User: The target is the bacterial bleomycin resistance protein: MMSNPSHFLMAGALLFAFEVCRMAEILAVQPVLMVRDVARALSFYRRLGFEQTFSDRTRNARYAGIRHGSCELHLQRHDPLEWTYPVDRPTTRFVVDDVDALHANFLKTRIQYLTKPATTPWGTYEFHLQDPDGNGLQFYRDSRD

The starting antibody Fv, numbered sequentially along each chain (H: heavy, L: light), is: VH: QVQLVQSGAEVKKPGSSVKVSCKASGGDFFPGVFSWVRQAPGQGLEWMGWIDPFGGVTNYAQKFQGRVIITADESSNTAYMELNSLKSEDTAVYYCAKWIRPLIPPPGSSGSNNEMIWGQGTMVTVSS VL: DIVLTQTPLSLPVSLGDQASISCRSSQSLLHSNGNNYLHWYLQKPGQSPKLLIYKASNRASGVPDRFSGSGSGTDFTLKISRVEAEDLGVYFCSQNFRGGIMTFGAGTKLELK

This is the structural model for those sequences.
């Protein structure tokens, strides 16, 4: 978007005003999930309807991308010894248009630990699962939707 | 609730082997290793080793290296501990233990916390 | 090997007393992530151990607030503000610092006088 095009008055003022009006924006966020084996993680997320966007290697990948719709996440191989003690890992929250439909689709994939959708006291309708590496995934909408 | 359910008590002769199972069942489950710990009568706890069922990777305490074999079946959420060449001093209760993670993290917690749950224990008696 | 030294090994109490149990580690248990990988368990007669405190100071689910843990690095303390009958048993400290190798203190028997 162009600010005032009157460059005859002050080129420096136009550039300054243009730069001030054009604040940088964060365009997306791409969480990085810690996994023991990238190939096995890719297989799991494919069952959930994610598609691979890239991989750093053809075999024995250490870093890869996955996407569902407009939501992209990355998978990074971590030392398996991190699974011998409690390490804090945040839950990734996904905003979903149809929670029940997505839940029904996930049930068909025979995911071992998948909660039933439920309303929360803070006004969401949500269900949870964990991937094989213990990364928490929450799928929710506003309960008034 | 996640539970670790172990196989029943065993009476063994010296020189034989024992294999104890530990099945994880219930709700919240999984990402960590199964650890094996034993307790001789009237004594403290002694770590034997662990297995990560995800990749089958093991780590054994030096004392048991060469005598213990820990295995897992990822699909059944079951770990096994086999102790060979049994001696009378191997008489103990054998426990499996596991850090677990709740499926729905509590608000305000670290988000990955974590209970250590223990199986009910398996008494192994080695006597001639 | 990381050695955990518990004191005392026996702690006679009356109900309602405050109790304090010490665990000293031969090496620092403070991880670069800021956590101390020291845990406290209670084992009642005929039962498996039950987690009380994890990562030095966090109460496990369902553990009453009369239990508290403190300390960092090599010196750790478990306190019971008012001992109840259900608190009797053997208390163990344990570490699983790096590599998931567990070691345990020798235990402290909390018993009535």
């Amino acid at each position: 978007m162009m600010s005032n095009p009157s460059h005859f008055l002050m080129a420096g003022a136009l550039l300054f005003a243009f730069e001030v009006c054009r604040m940088a924006e964060i365009l997306a966020v791409q969480p990085v999930l810690m996994v023991r084996d990238v190939a096995r993680a890719l297989s799991f997320y494919r069952r959930l309807g994610f598609e691979q966007t890239f991989s750093d290697r053809t075999r024995n990948a250490r870093y890869a991308g996955i996407r569902h719709g407009s939501c992209e996440l990355h998978l990074q191989r971590h030392d398996p010894l991190e699974w011998t003690y409690p390490v804090d890992r945040p839950t990734t929250r996904f905003v979903v248009d149809d929670v029940d439909a997505l839940h029904a689709n996930f049930l068909k994939t025979r995911i071992q630990y998948l909660t039933k959708p439920a309303t929360t006291p803070w006004g969401t309708y949500e269900f949870h699962l964990q991937d094989p590496d213990g990364n928490g995934l929450q799928f929710y909408r506003d309960s008034r939707d | 609730q996640v539970q670790l359910v172990q196989s029943g008590a065993e009476v063994k002769k010296p020189g034989s082997s024992v294999k104890v199972s530990c099945k994880a069942s219930g709700g919240d489950f999984f990402p960590g290793v199964f650890s094996w710990v034993r307790q001789a009568p009237g004594q403290g706890l002694e770590w034997m080793g662990w297995i990560d069922p995800f990749g089958g990777v093991t780590n054994y305490a030096q004392k048991f290296q060469g005598r213990v074999i820990i295995t897992a079946d990822e699909s059944s959420n079951t770990a096994y501990m086999e102790l060979n060449s049994l001696k009378s001093e191997d008489t103990a209760v054998y426990y499996c233990a596991k850090w677990i993670r709740p499926l729905i993290p509590p608000p305000g917690s670290s988000g990955s916390n974590n209970e250590m749950i223990w199986g009910q224990g398996t008494m192994v008696t080695v006597s001639s | 090997d990381i050695v955990l030294t518990q004191t005392p090994l026996s702690l006679p109490v009356s109900l309602g007393d405050q109790a304090s149990i010490s665990c000293r580690s031969s090496q620092s248990l403070l991880h670069s992530n800021g956590n101390n990988y020291l845990h406290w368990y209670l084992q009642k007669p005929g039962q498996s151990p039950k987690l009380l405190i994890y990562k030095a100071s966090n109460r496990a689910s369902g553990v009453p607030d009369r239990f508290s843990g403190s300390g960092s690095g090599t010196d750790f303390t478990l306190k019971i503000s008012r001992v109840e009958a259900e608190d009797l048993g053997v208390y163990f400290c344990s570490q699983n610092f790096r590599g998931g190798i567990m070691t345990f203190g020798a235990g402290t028997k909390l018993e009535l006088k």

All structures and mutation effects here are computed predictions, not measurements.

What do H:F29I and L:H31F do in the first trial?

Expert: They rank far worse than the starting design, our template. H:F29 in CDR-H1 rests against target Y113, while L:H31 in CDR-L1 only grazes target Y85. The variant has no reliable binding pose. Isoleucine may be a poor substitute for a ring beside tyrosine, but either mutation could be responsible.

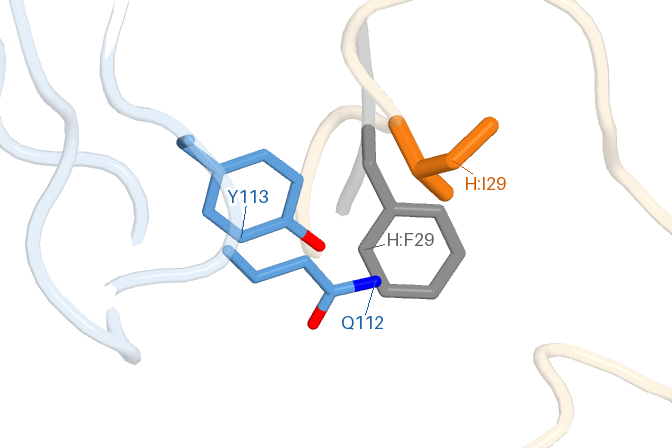
H:F29I near target Q112 and Y113, with the old side chain gray, the new one orange and target residues blue. Each close-up shows one of several predicted models, with close polar atoms joined by dashes; some don't hold up in repeat predictions, and the text doesn't count them.

User: What about H:F54L with H:R101E?

Expert: This pair also ranks far worse. H:F54 in CDR-H2 lies against target R36, D37, R40 and P132, and H:R101 in CDR-H3 hydrogen-bonds to target Q130 and G134. Leucine removes a flat aromatic face, and glutamate reverses a charge. Either might explain why the model cannot place the variant with confidence.

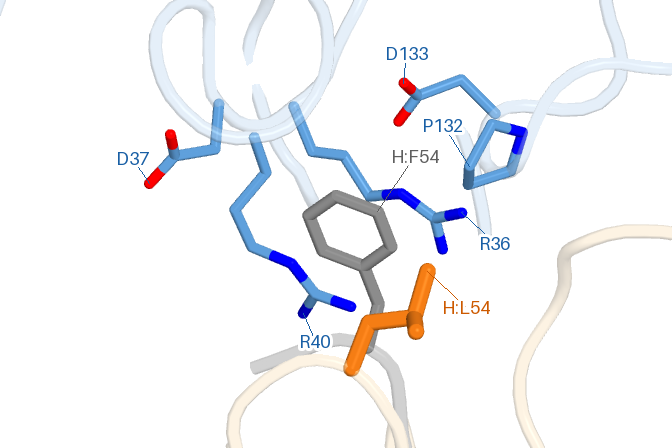
H:F54L overlaid on the template's pose, with target R36, D37, R40 and P132.

User: And H:G26F with H:P31K, both in CDR-H1?

Expert: The result is far worse, with an uncertain pose. In the template, H:G26 just brushes target Y113, and H:P31 sits against target D133 and G134. Lysine might seem suited to the aspartate, but replacing a flexible glycine and a rigid proline could reshape the loop.

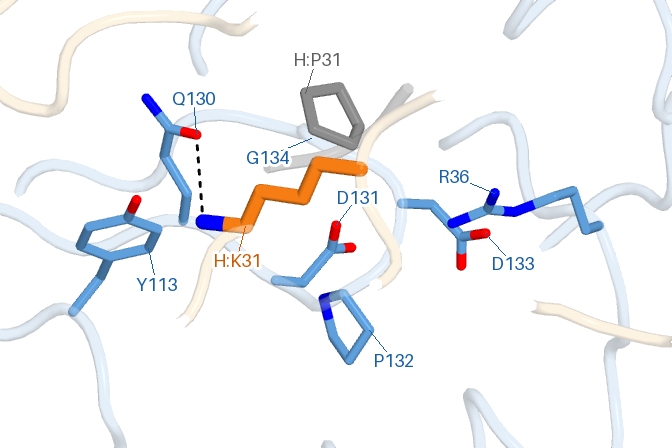
H:P31K near target P132, D133 and G134.

User: How do H:D52R and H:G111K fare?

Expert: They rank far worse. H:D52 in CDR-H2 forms a salt bridge with target R36, and H:G111 in CDR-H3 skims target R89. No dependable pose emerges. Both mutations would put positive charge near a target arginine, so repulsion is plausible.

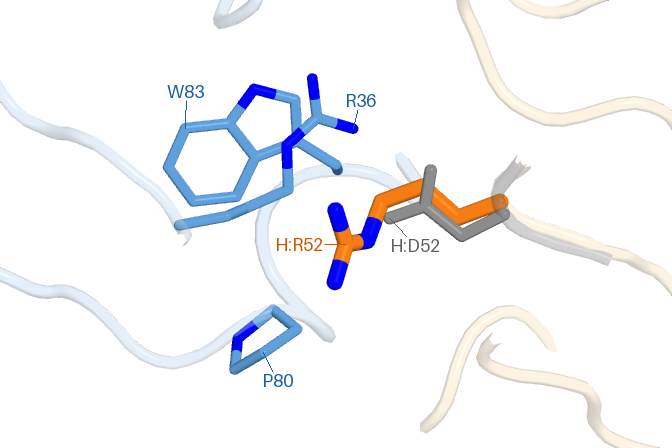
H:D52R overlaid on the template's pose, with target R36, P80 and W83.

User: What if H:D52Q is paired with H:F54I?

Expert: Again the design ranks far worse, and its placement is unresolved. Both original residues contact target R36. Neutral glutamine cannot form the salt bridge, and isoleucine has no ring to lay against arginine, so the pair probably undermines the same patch.

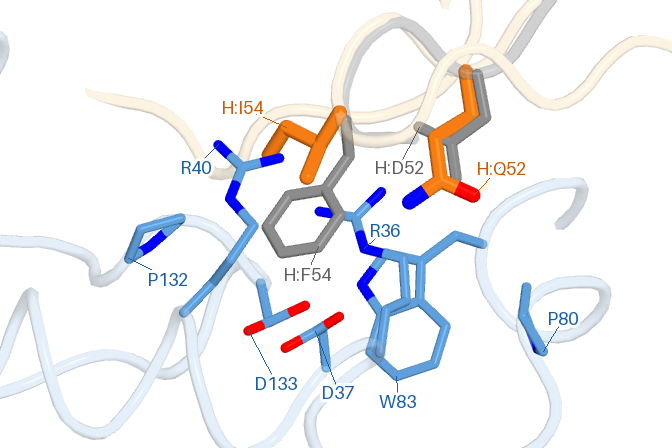
H:F54I and H:D52Q overlaid on the template's pose, with target R36, D37 and R40.

User: What happens with H:G32S and L:G100S?

Expert: They rank worse. H:G32 in CDR-H1 lightly touches target W83, and the backbone of L:G100 in CDR-L3 hydrogen-bonds to target T84. Serine could make that bond in principle, yet the pose becomes doubtful. One of these sites may need glycine's small size or backbone freedom.

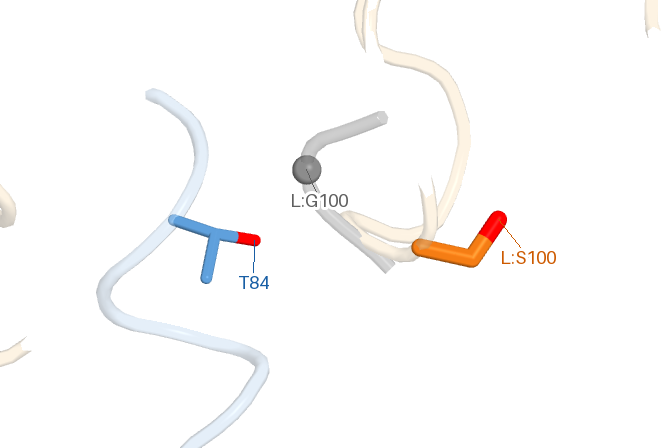
L:G100S overlaid on the template's pose, with target T84.

User: And H:G27L with L:N96R?

Expert: That combination ranks far worse. H:G27 in CDR-H1 has only a glancing contact with target Y113, while L:N96 in CDR-L3 hydrogen-bonds to the backbone of target T84. Both replacements are bulkier, and arginine may be too long to keep that bond, though no trustworthy pose is available to show it.

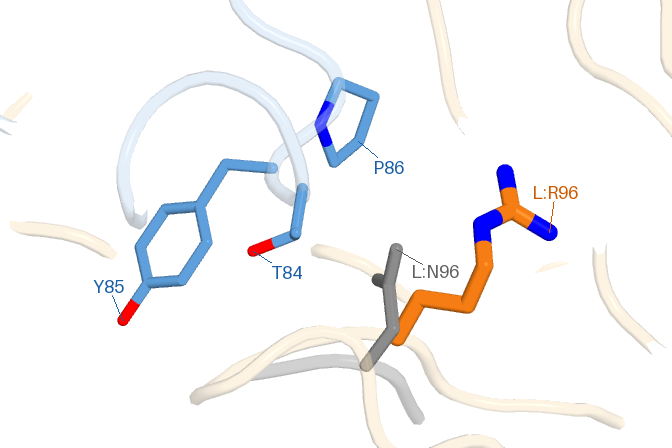
L:N96R near target T84, Y85 and P86.

User: What comes of H:F54Y and L:F97V?

Expert: This design ranks better and becomes the template. H:Y54 keeps the ring's packing against target R36, D37, R40 and P132 and adds D133, although the backbone hydrogen bond to R40 disappears. A ring with a polar hydroxyl plausibly suits this charged patch. Position L:97 in CDR-L3 has no consistent target contact before or after, but it could act indirectly, so tyrosine cannot take sole credit.

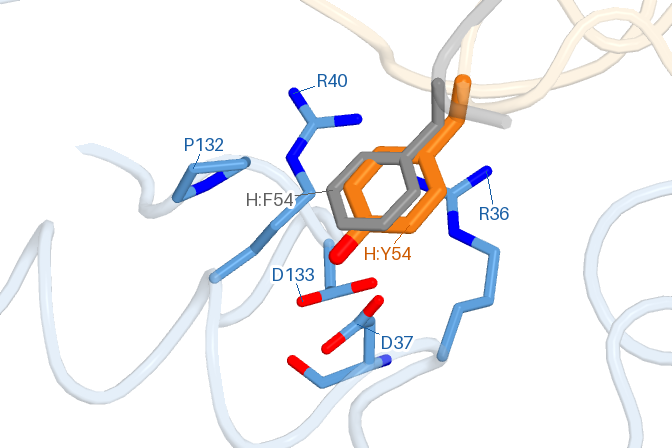
H:F54Y with target R36, D37, R40, P132 and D133.

User: How about L:Y37P with L:K55S?

Expert: They rank worse than the new template. L:Y37 in CDR-L1 lies against target Y85 and P86 and hydrogen-bonds to the P86 backbone. L:K55 in CDR-L2 touches P86 and forms a salt bridge with target D88. Neither smaller replacement keeps a stable contact. Backbone hydrogen bonds from H:P31 to target R36 and L:G100 to target T84 also vanish, suggesting a wider disturbance.

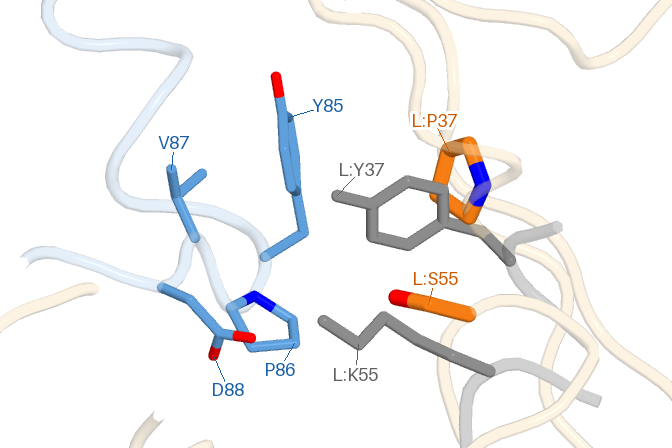
L:Y37P and L:K55S with target Y85, P86, V87 and D88.

User: What do H:D52E and H:I104F do?

Expert: The ranking is far worse. In the template, H:D52 pairs with target R36, and H:I104 in CDR-H3 leans on target T115 and H128. The variant yields no convincing pose. Glutamate keeps the charge, but its extra length may misplace it, or phenylalanine may crowd its neighbors.

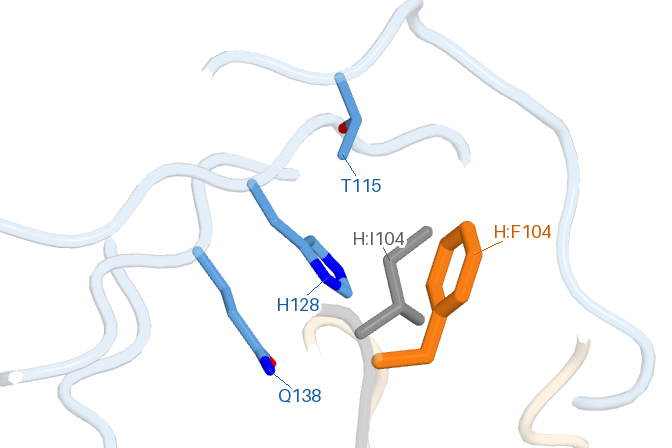
H:I104F near target T115, H128 and Q138.

User: And H:I100M with H:I104N, both in CDR-H3?

Expert: These rank better and are carried into the template. Position H:100 makes no lasting target contact with either side chain, and polar H:N104 gives up isoleucine's packing on target T115 and H128. Elsewhere, H:R101 gains packing against target Q130 as H:L103 loses it, and H:F29 no longer rests on target Y113. The loop may settle differently, but the contacts do not clearly explain the gain.

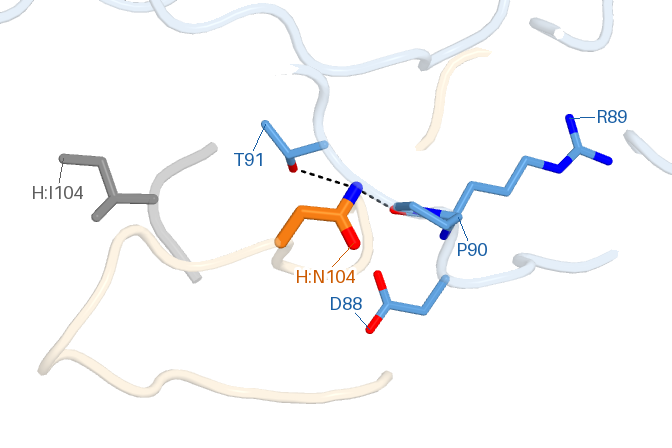
H:I104N with the old binder overlaid on the new pose, near target D88, R89, P90 and T91.

User: What about H:G32V with H:Y54E?

Expert: They rank far worse, leaving the pose undetermined. H:G32 skirts target R36 and W83, where valine may not fit. H:Y54 lies against target R36, R40 and P132. Glutamate could complement those arginines, but it sacrifices the ring, as leucine and isoleucine do in earlier trials.

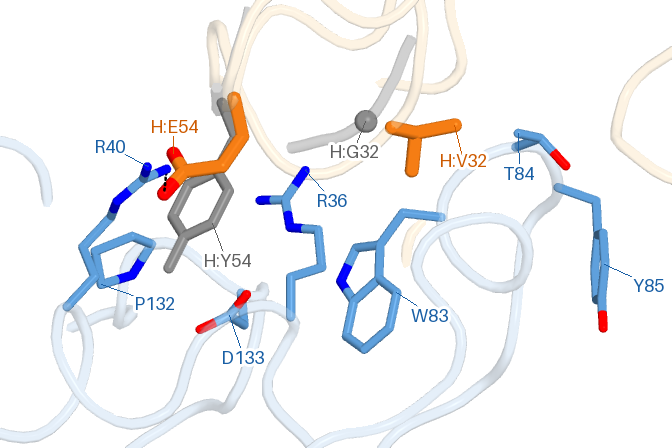
H:Y54E and H:G32V near target R36, R40, W83 and P132.

User: How do H:P31E and H:V33H compare with the template?

Expert: Far worse is the ranking for this pair. H:P31 nestles against target P132 and G134. H:V33, also in CDR-H1, touches target T84 and makes a backbone-to-backbone hydrogen bond with target W83. Larger, polar side chains may disturb this close fit, although the predicted arrangement is too uncertain to tell.

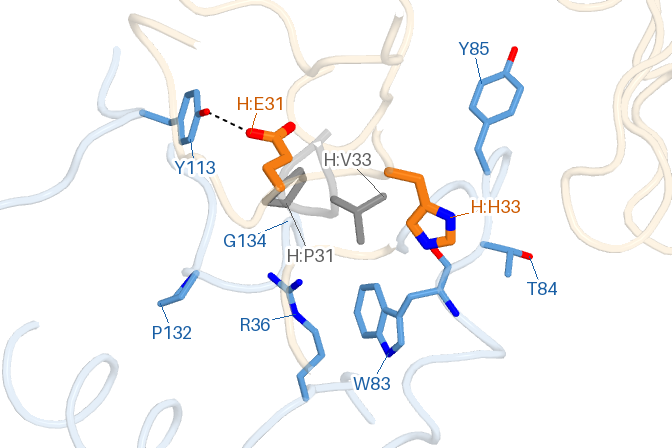
H:P31E and H:V33H near target W83, T84, P132 and G134.

User: And H:V33E with H:S109D?

Expert: These rank far worse too, without a credible pose. H:S109 in CDR-H3 has no regular target contact, whereas H:V33 sits against target W83 and T84. Like histidine, glutamate may fit poorly where a compact nonpolar residue sits, though the added aspartate could also matter.

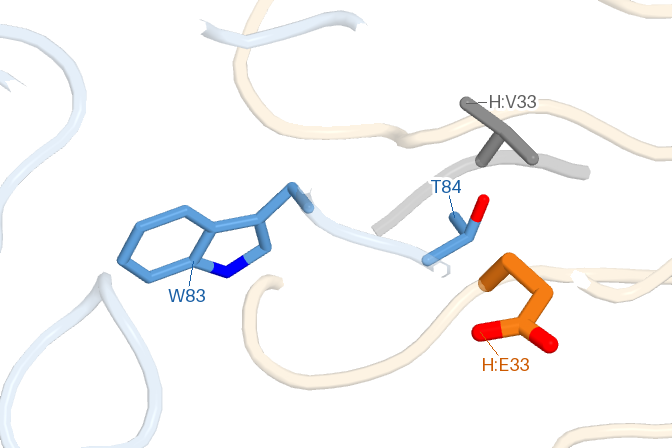
H:V33E near target W83 and T84.

User: Which design is best overall, and what does this target want?

Expert: The best carries H:F54Y, L:F97V, H:I100M and H:I104N, and ranks far better than the start, with a confidently predicted interface. Its sequence is: VH: QVQLVQSGAEVKKPGSSVKVSCKASGGDFFPGVFSWVRQAPGQGLEWMGWIDPYGGVTNYAQKFQGRVIITADESSNTAYMELNSLKSEDTAVYYCAKWMRPLNPPPGSSGSNNEMIWGQGTMVTVSS VL: DIVLTQTPLSLPVSLGDQASISCRSSQSLLHSNGNNYLHWYLQKPGQSPKLLIYKASNRASGVPDRFSGSGSGTDFTLKISRVEAEDLGVYFCSQNVRGGIMTFGAGTKLELK

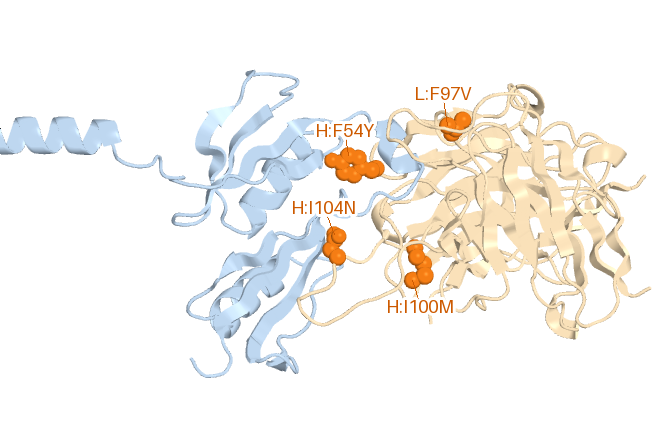
The whole final complex, with the target pale blue, the binder pale orange and side chains that differ from the start as orange spheres.

Every trial changes a pair of residues, so preferences at single positions remain inferences. Around target R36, R40 and P132, the predictions favor a short acid at H:52 and an aromatic ring, such as tyrosine, at H:54.

Along target L81 to P86, they favor keeping the aromatic packing of H:W50, H:W99 and L:Y37, though neither tryptophan is varied. Compact H:V33 and L:G100 supply backbone hydrogen bonds there, and H:P31 fits against target P132 and G134. In CDR-H3, H:R101 packs against target Y113 and Q130, and H:P107 against target R93 and W122, while H:104 need not be hydrophobic.

The predictions argue against losing the ring at H:54, altering the aspartate at H:52, enlarging the interface glycines, putting large polar residues at H:31 or H:33, and shrinking L:Y37 and L:K55 together.